# Side-chain swaps in a minibinder against a Burkholderiales transcriptional regulator

A tyrosine just short of the target's C terminus offered the binder both an aromatic ring to pack against and a hydroxyl for hydrogen bonding. The target was a transcriptional regulator from Burkholderiales, possibly a single domain of it, and the starting design was an 87-residue minibinder. All structures were computed, and each effect reported here reflects a model's assessment of the interface rather than a measurement.

Target: MRTVIETPLFESLWPSYWSPDEYAAFITFIASHPHAGDVVPGTNGVRKVRWKRQGIGKSGGVRVIYFARSTAFEIVLLTLYAKANVTNLSSATLKEMRRVYD

Starting binder: ENVVRYLRRRRARDVSPERRREERERLLRKEVKLFTRLVRRKYREGRISKSRAERLADKLDLFARKRPGRNSSSVEVFPEVWEFFIA

The two are predicted to dock like this:
């Protein structure tokens, strides 16, 4: 059984990308597939997974950044963003985000 | 066996407000610390001015001192700071 935990950043961001139905679909998916995302090298297990979004543009998907706590059966959703909007999100930053919520 | 945020969202009114508030406050304190460190790093790297770093730090400090209510408007502070980091 897996608990999905959202950081305050994730909670504030997802309404800009998803309808409530899209949000619920993602939560159900990731809870059932905690390892679906690719591990980002150098981050001690942070994963990135693509998810579709609906809307006017229909361009590009959303990247969801998260990690799984295997010993606690928890998934921590750290942040999300549209691919086109990110220019300087380093693995070091992702590692720091994970460390804060570890 | 899939205890998910989606189930918690549907049953939010069934979950103790006190328990949900305590967990949210814990996560908020962690996130304020995180963003404060990230702002200081950008300043040390010369990527933002001292005055801009001070404004962002002040917003984070003000947010931490004001106790946000459940689903409060203070949630907007983190997206504003996040935009500086990914732009």
């Amino acid at each position: 059984m897996r608990t999905v935990i959202e950081t305050p950043l994730f909670e504030s961001l997802w309404p800009s990308y998803w309808s409530p139905d899209e949000y619920a679909a993602f939560i159900t998916f990731i809870a059932s597939h905690p390892h679906a995302g690719d591990v980002v090298p150098g981050t001690n297990g942070v994963r990135k997974v693509r998810w579709k979004r609906q809307g006017i543009g229909k361009s590009g998907g959303v990247r969801v950044i998260y990690f799984a706590r295997s010993t606690a059966f928890e998934i921590v959703l750290l942040t999300l963003y549209a691919k086109a909007n990110v220019t300087n999100l380093s693995s070091a930053t992702l590692k720091e985000m994970r460390r804060v919520y570890d | 066996e899939n205890v998910v945020r989606y189930l918690r969202r549907r049953r939010a009114r069934d979950v103790s407000p006190e328990r949900r508030r305590e967990e949210r406050e814990r996560l908020l304190r962690k996130e304020v610390k995180l963003f404060t460190r990230l702002v200081r790093r950008k300043y040390r790297e010369g990527r933002i001015s001292k005055s801009r770093a001070e404004r962002l730090a002040d917003k984070l400090d003000l947010f931490a001192r004001k106790r946000p209510g459940r689903n409060s408007s203070s949630v907007e502070v983190f997206p504003e700071v996040w935009e500086f980091f990914i732009a």

That tyrosine, target Y101, was hydrogen-bonded to E31 in the binder's first helix. From the binder's third helix, W82 lay against target L9, L13, T79, L89 and M97. Each variant was made from the current lead, initially the starting design, and compared with it.

## R to P at position 20 and L to F at position 38

Swapping R to P at position 20 and L to F at position 38 was computed to be unfavorable, and neither swap was kept. In the binder's first helix, R20 had made no stable target contact and L38 had only grazed target T93. The variant could not be placed on the target with confidence. Proline may have disrupted the helix, or the phenyl ring may have been too bulky.

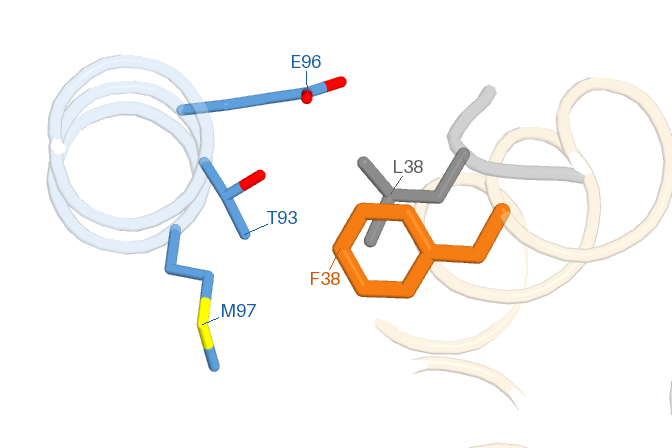
L to F at position 38 near target T93, E96 and M97, with the old side chain gray, the new one orange and target residues blue. The close-ups each come from a single predicted structure, whose polar contacts are dashed; some don't hold up in repeat predictions, and the text doesn't count them.

## V to K at position 75

The variant with V to K at position 75 was predicted to bind about as tightly as the current lead and was set aside. Both side chains packed from the third helix against target S12, suggesting that lysine's hydrocarbon stem could stand in for valine there.

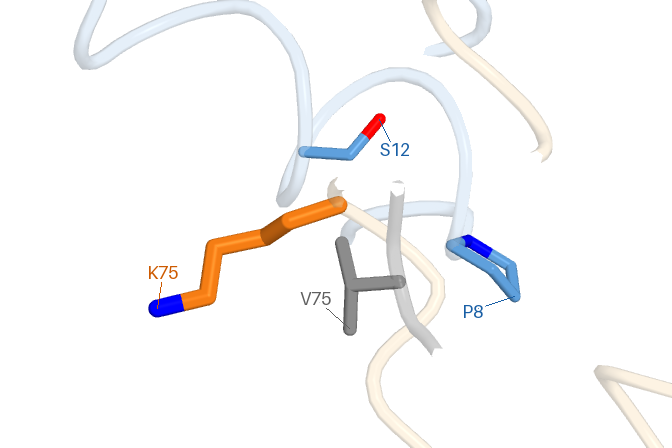
V to K at position 75 beside target P8 and S12.

## L to Q at position 27

L to Q at position 27 was computed to be neutral and was not retained. Glutamine kept this first-helix position against target P8 and Y101, so the contact apparently did not require leucine. Elsewhere, binder R24 reached target P8 and binder E83 hydrogen-bonded to target Y17, without net benefit.

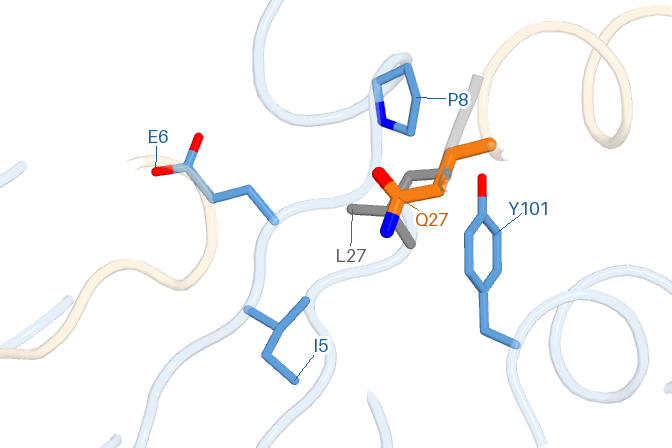
L to Q at position 27 with target I5, E6, P8 and Y101.

## E to V at position 1 and R to F at position 9

Together, E to V at position 1 and R to F at position 9 left predicted binding essentially unchanged, and the current lead stood. Neither residue at the binder's N terminus held a contact. The binder shifted on the target, and loop position 9 traded a marginal contact with target Y23 for an equally marginal one with E6.

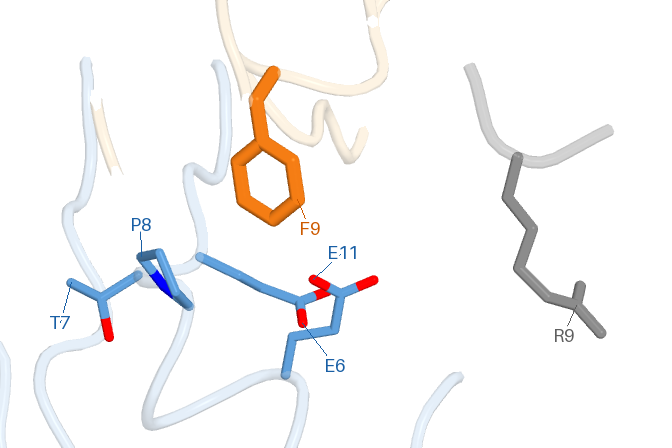
R to F at position 9 near target E6, T7, P8 and E11, with the old binder overlaid on the new pose.

## R to W at position 5

No appreciable effect was computed for R to W at position 5, which was not carried forward. On the binder's first strand, arginine had skimmed target Y23, whereas tryptophan packed against target A31. Covering so small a side chain may have added little.

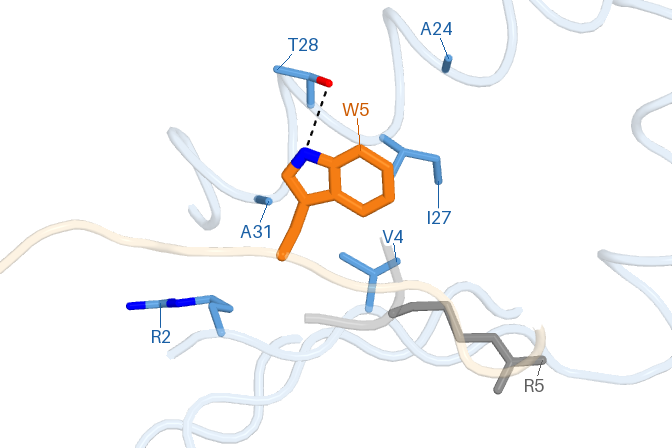
R to W at position 5 near target V4, I27 and A31, with the old binder overlaid on the new pose.

## L to A at position 7 and R to G at position 9

With L to A at position 7 and R to G at position 9, the variant was predicted to bind more tightly and became the current lead. Both sites lay in the loop after the first strand. L7 had made no lasting contact and R9 had skimmed target Y23, while A7 brushed target M1 and G9 brushed T28 and S32. The backbone of binder L27 also gained a hydrogen bond to target Y101. Smaller residues may have let the loop settle differently, although neither swap was tested alone.

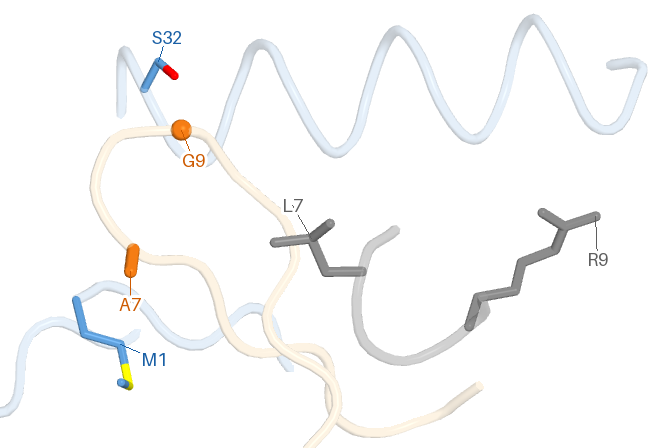
L to A at position 7 and R to G at position 9 with target M1 and S32, the old binder overlaid on the new pose.

## L to A at position 27 and P to A at position 79

The pairing of L to A at position 27 with P to A at position 79 was computed to be favorable, and both swaps entered the current lead. Binder L27 had contacted target I5, P8 and Y101, but alanine kept only P8. In the third helix, P79 had packed on target S12, and A79 added a backbone hydrogen bond to it and contact with L13.

The binder also moved. Its V75 reached target E11, F85 reached T93, and I86 paired backbones with N88, while its Y6 left target I27 and its K30 left Y101. Removing proline may have regularized the helix, but the gain could not be assigned to either swap.

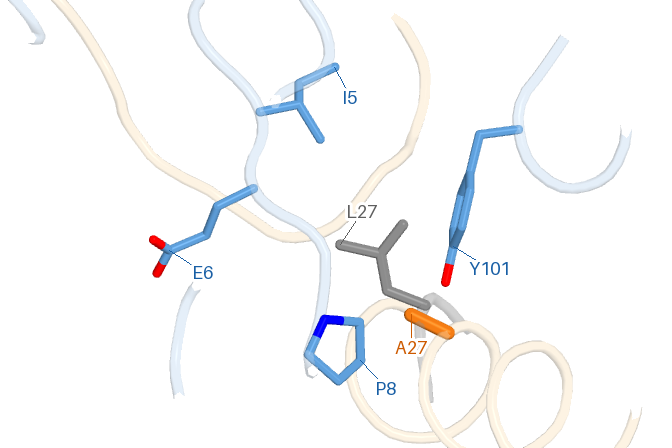
L to A at position 27 with target I5, E6, P8 and Y101.

## V to L at position 4 and W to D at position 82

The variant carrying V to L at position 4 and W to D at position 82 was predicted to bind far more weakly and was discarded. Binder V4, on the first strand, had packed on target E6 and I27, whereas leucine only grazed target V4 and I27. Binder D82 kept none of tryptophan's contacts with target L9, L13, T79, L89 and M97. The pose changed, and binder A79 left target S12. Putting a short, charged side chain at a largely hydrophobic patch was the likelier cause, though it was not isolated.

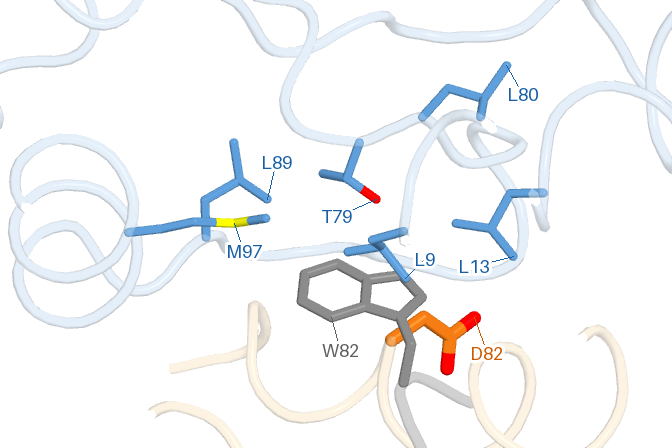
W to D at position 82 among target L9, L13, T79, L80, L89 and M97.

## F to I at position 85

A variant with F to I at position 85 was predicted to bind more tightly and took over as the current lead. Near the end of the third helix, phenylalanine had packed on target T93, while isoleucine made only glancing contact with target N88. Binder A27 also lost target P8. These contacts did not explain the gain.

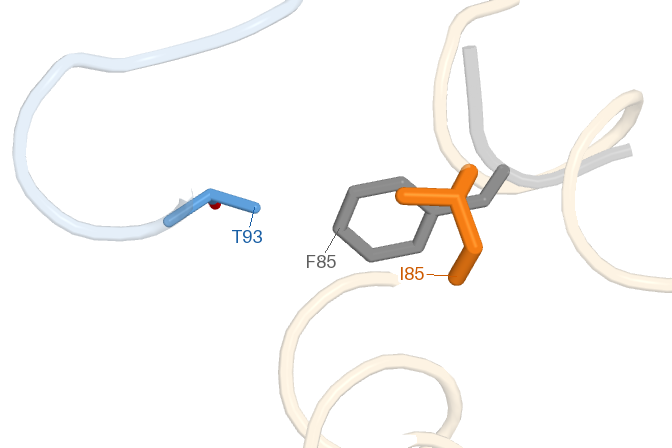
F to I at position 85 beside target T93.

## R to Y at position 24 and V to K at position 75

Combining R to Y at position 24 with V to K at position 75 was computed to be unfavorable, so both were dropped. In the first helix, R24 had formed a salt bridge with target E11, whereas tyrosine only brushed P8 and E11. Binder K75 kept valine's packing on E11 and S12 and made its own salt bridge to E11. However, hydrogen bonds from binder R41, K42 and A79 to target T93, N88 and S12, respectively, disappeared. Since K75 alone had been neutral in an earlier background, the swap at position 24 was the more plausible cause.

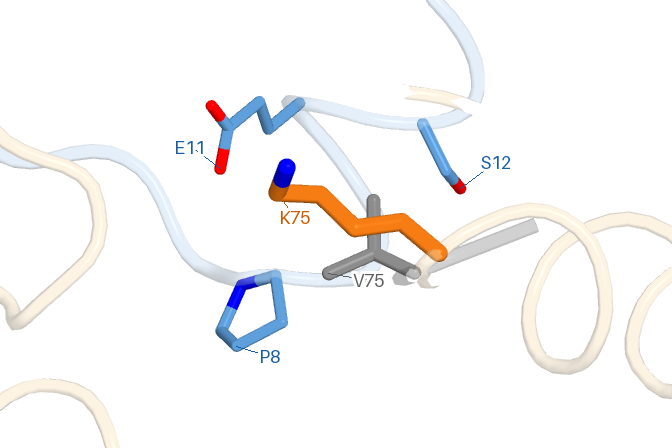
V to K at position 75 with target P8, E11 and S12.

## F to Y at position 78

F to Y at position 78 was computed to be strongly unfavorable and was rejected. Both rings packed from the third helix on target P8 and L9, but the binder was displaced. Its K42 and A79 lost their hydrogen bonds to target N88 and S12, and its V75 left E11. A new backbone hydrogen bond from binder A87 to target T87 did not compensate. The added hydroxyl probably lacked room or a polar partner against this nonpolar surface.

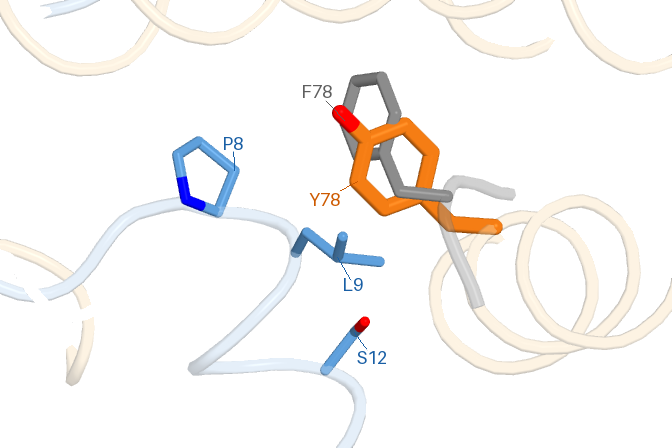
F to Y at position 78 against target P8, L9 and S12.

## V to L at position 3

Predicted binding stayed about level after V to L at position 3, and the swap was not adopted. This first-strand position went from grazing target V4 to grazing target E6. Binder Y6 gained backbone pairing with target V4, with no evident benefit.

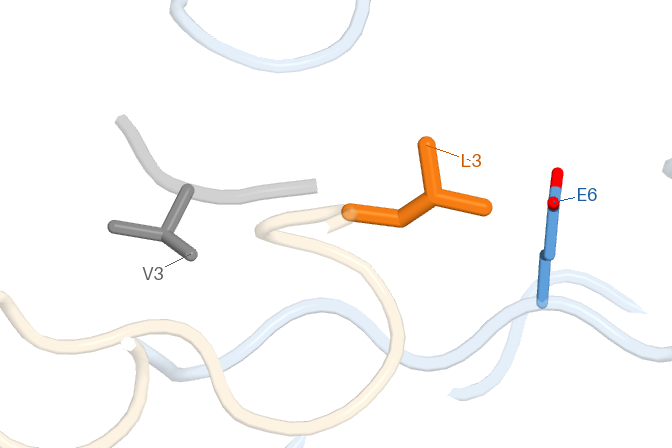
V to L at position 3 near target E6, with the old binder overlaid on the new pose.

## L to F at position 38 and R to M at position 47

Far weaker binding was predicted for L to F at position 38 with R to M at position 47, and the current lead was retained. Binder L38 had packed on target T93, and R47, in the loop after the first helix, on target N88. The model found no reliable placement for the variant. Both variants containing F38 behaved this way, suggesting that the ring did not fit, although each carried another swap.

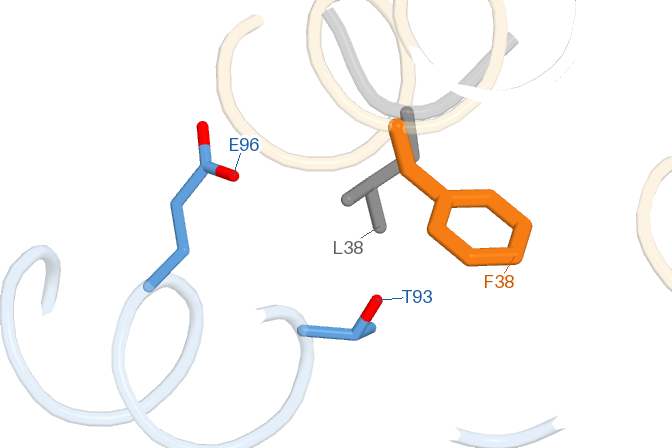
L to F at position 38 near target T93 and E96, with the variant overlaid on the earlier design's pose.

## E to G at position 45

The single swap of E to G at position 45 was computed to be unfavorable and was not kept. Glutamate, late in the first helix, had made only light contact with target N88, and glycine made no stable contact. Nearby, binder R41 lost its hydrogen bond to target T93, and K42 lost its bond to the N88 backbone. Glycine's flexibility may have loosened the helix end that positioned them.

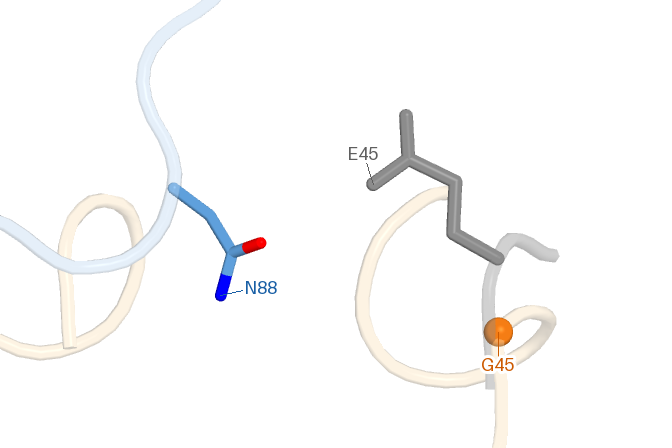
E to G at position 45 beside target N88.

## E to D at position 1

Shortening the N-terminal side chain, E to D at position 1, was computed to be neutral and left the current lead in place. Neither acid engaged the target. Binder R8 gained salt bridges with target E6 and E11, which may have been too exposed to solvent to contribute much.

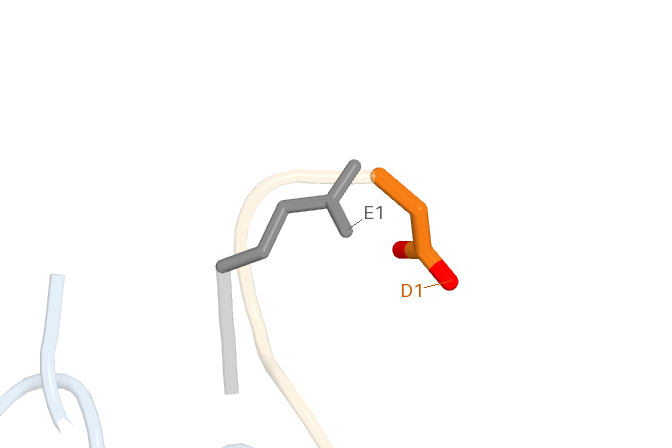
E to D at position 1, with the old binder overlaid on the new pose and no target residue close enough to draw.

## K to R at position 30

For K to R at position 30, the model predicted similar binding, and lysine was retained. From the first helix, lysine had packed on target V100, and arginine reached Y101 as well. Binder R41 lost its hydrogen bond to target T93, so the changes may have offset each other.

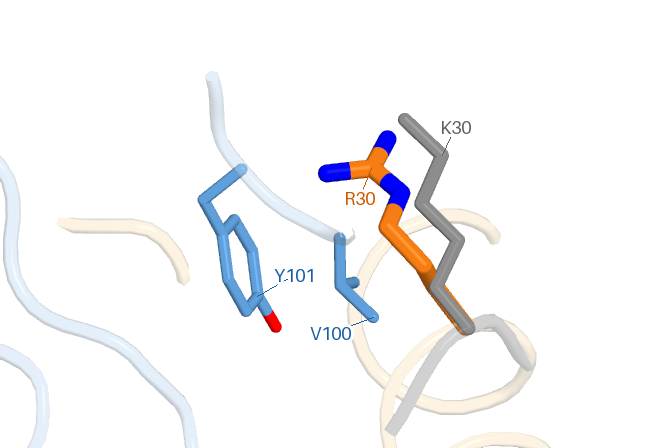
K to R at position 30 with target V100 and Y101.

## The resulting design

The best design was the variant that introduced F to I at position 85, and it also carried A7, G9, A27 and A79. It was predicted to bind far more tightly than the starting design, with a confidently modelled interface.

Final binder: ENVVRYARGRRARDVSPERRREERERALRKEVKLFTRLVRRKYREGRISKSRAERLADKLDLFARKRPGRNSSSVEVFAEVWEFIIA

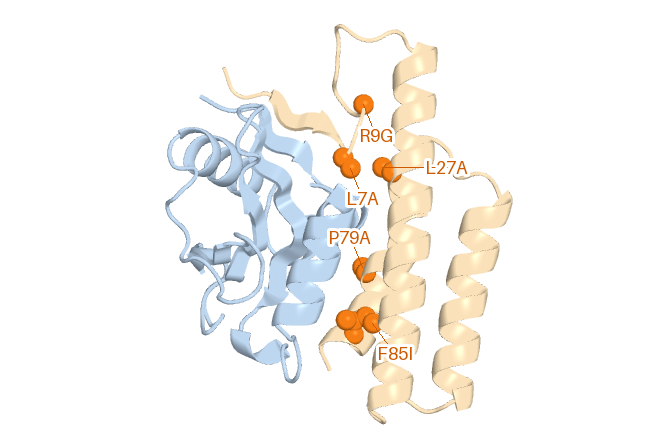
The whole final complex, with the target pale blue, the binder pale orange and side chains that differ from the start as orange spheres.

## What the predictions favor at this site

The predictions favored a nonpolar center, with binder W82 against target L9, L13, T79, L89 and M97, and binder F78 against P8 and L9. Binder L28, L34, F35 and L38 extended this packing, although of these only position 38 was varied.

Polar contacts surrounded that center. Binder E31 hydrogen-bonded to target Y101 and the L9 backbone, R24 paired with target E11, R37 and R41 paired with E96, and I86 joined backbones with T87 and N88. The hydrogen bonds from binder K42 to target N88 and from A79 to S12 were repeatedly lost in variants predicted to bind more weakly.

Smaller side chains were favored in pairs at binder positions 7 and 9 and at 27 and 79, as was isoleucine over phenylalanine at 85. The swaps tried alone at positions 1, 3, 5, 30 and 75 made little difference. The predictions argued most directly against a ring hydroxyl at 78 and glycine at 45. On the evidence of paired swaps, they also argued against an acid at 82, an aromatic ring at 38 and loss of the arginine at 24.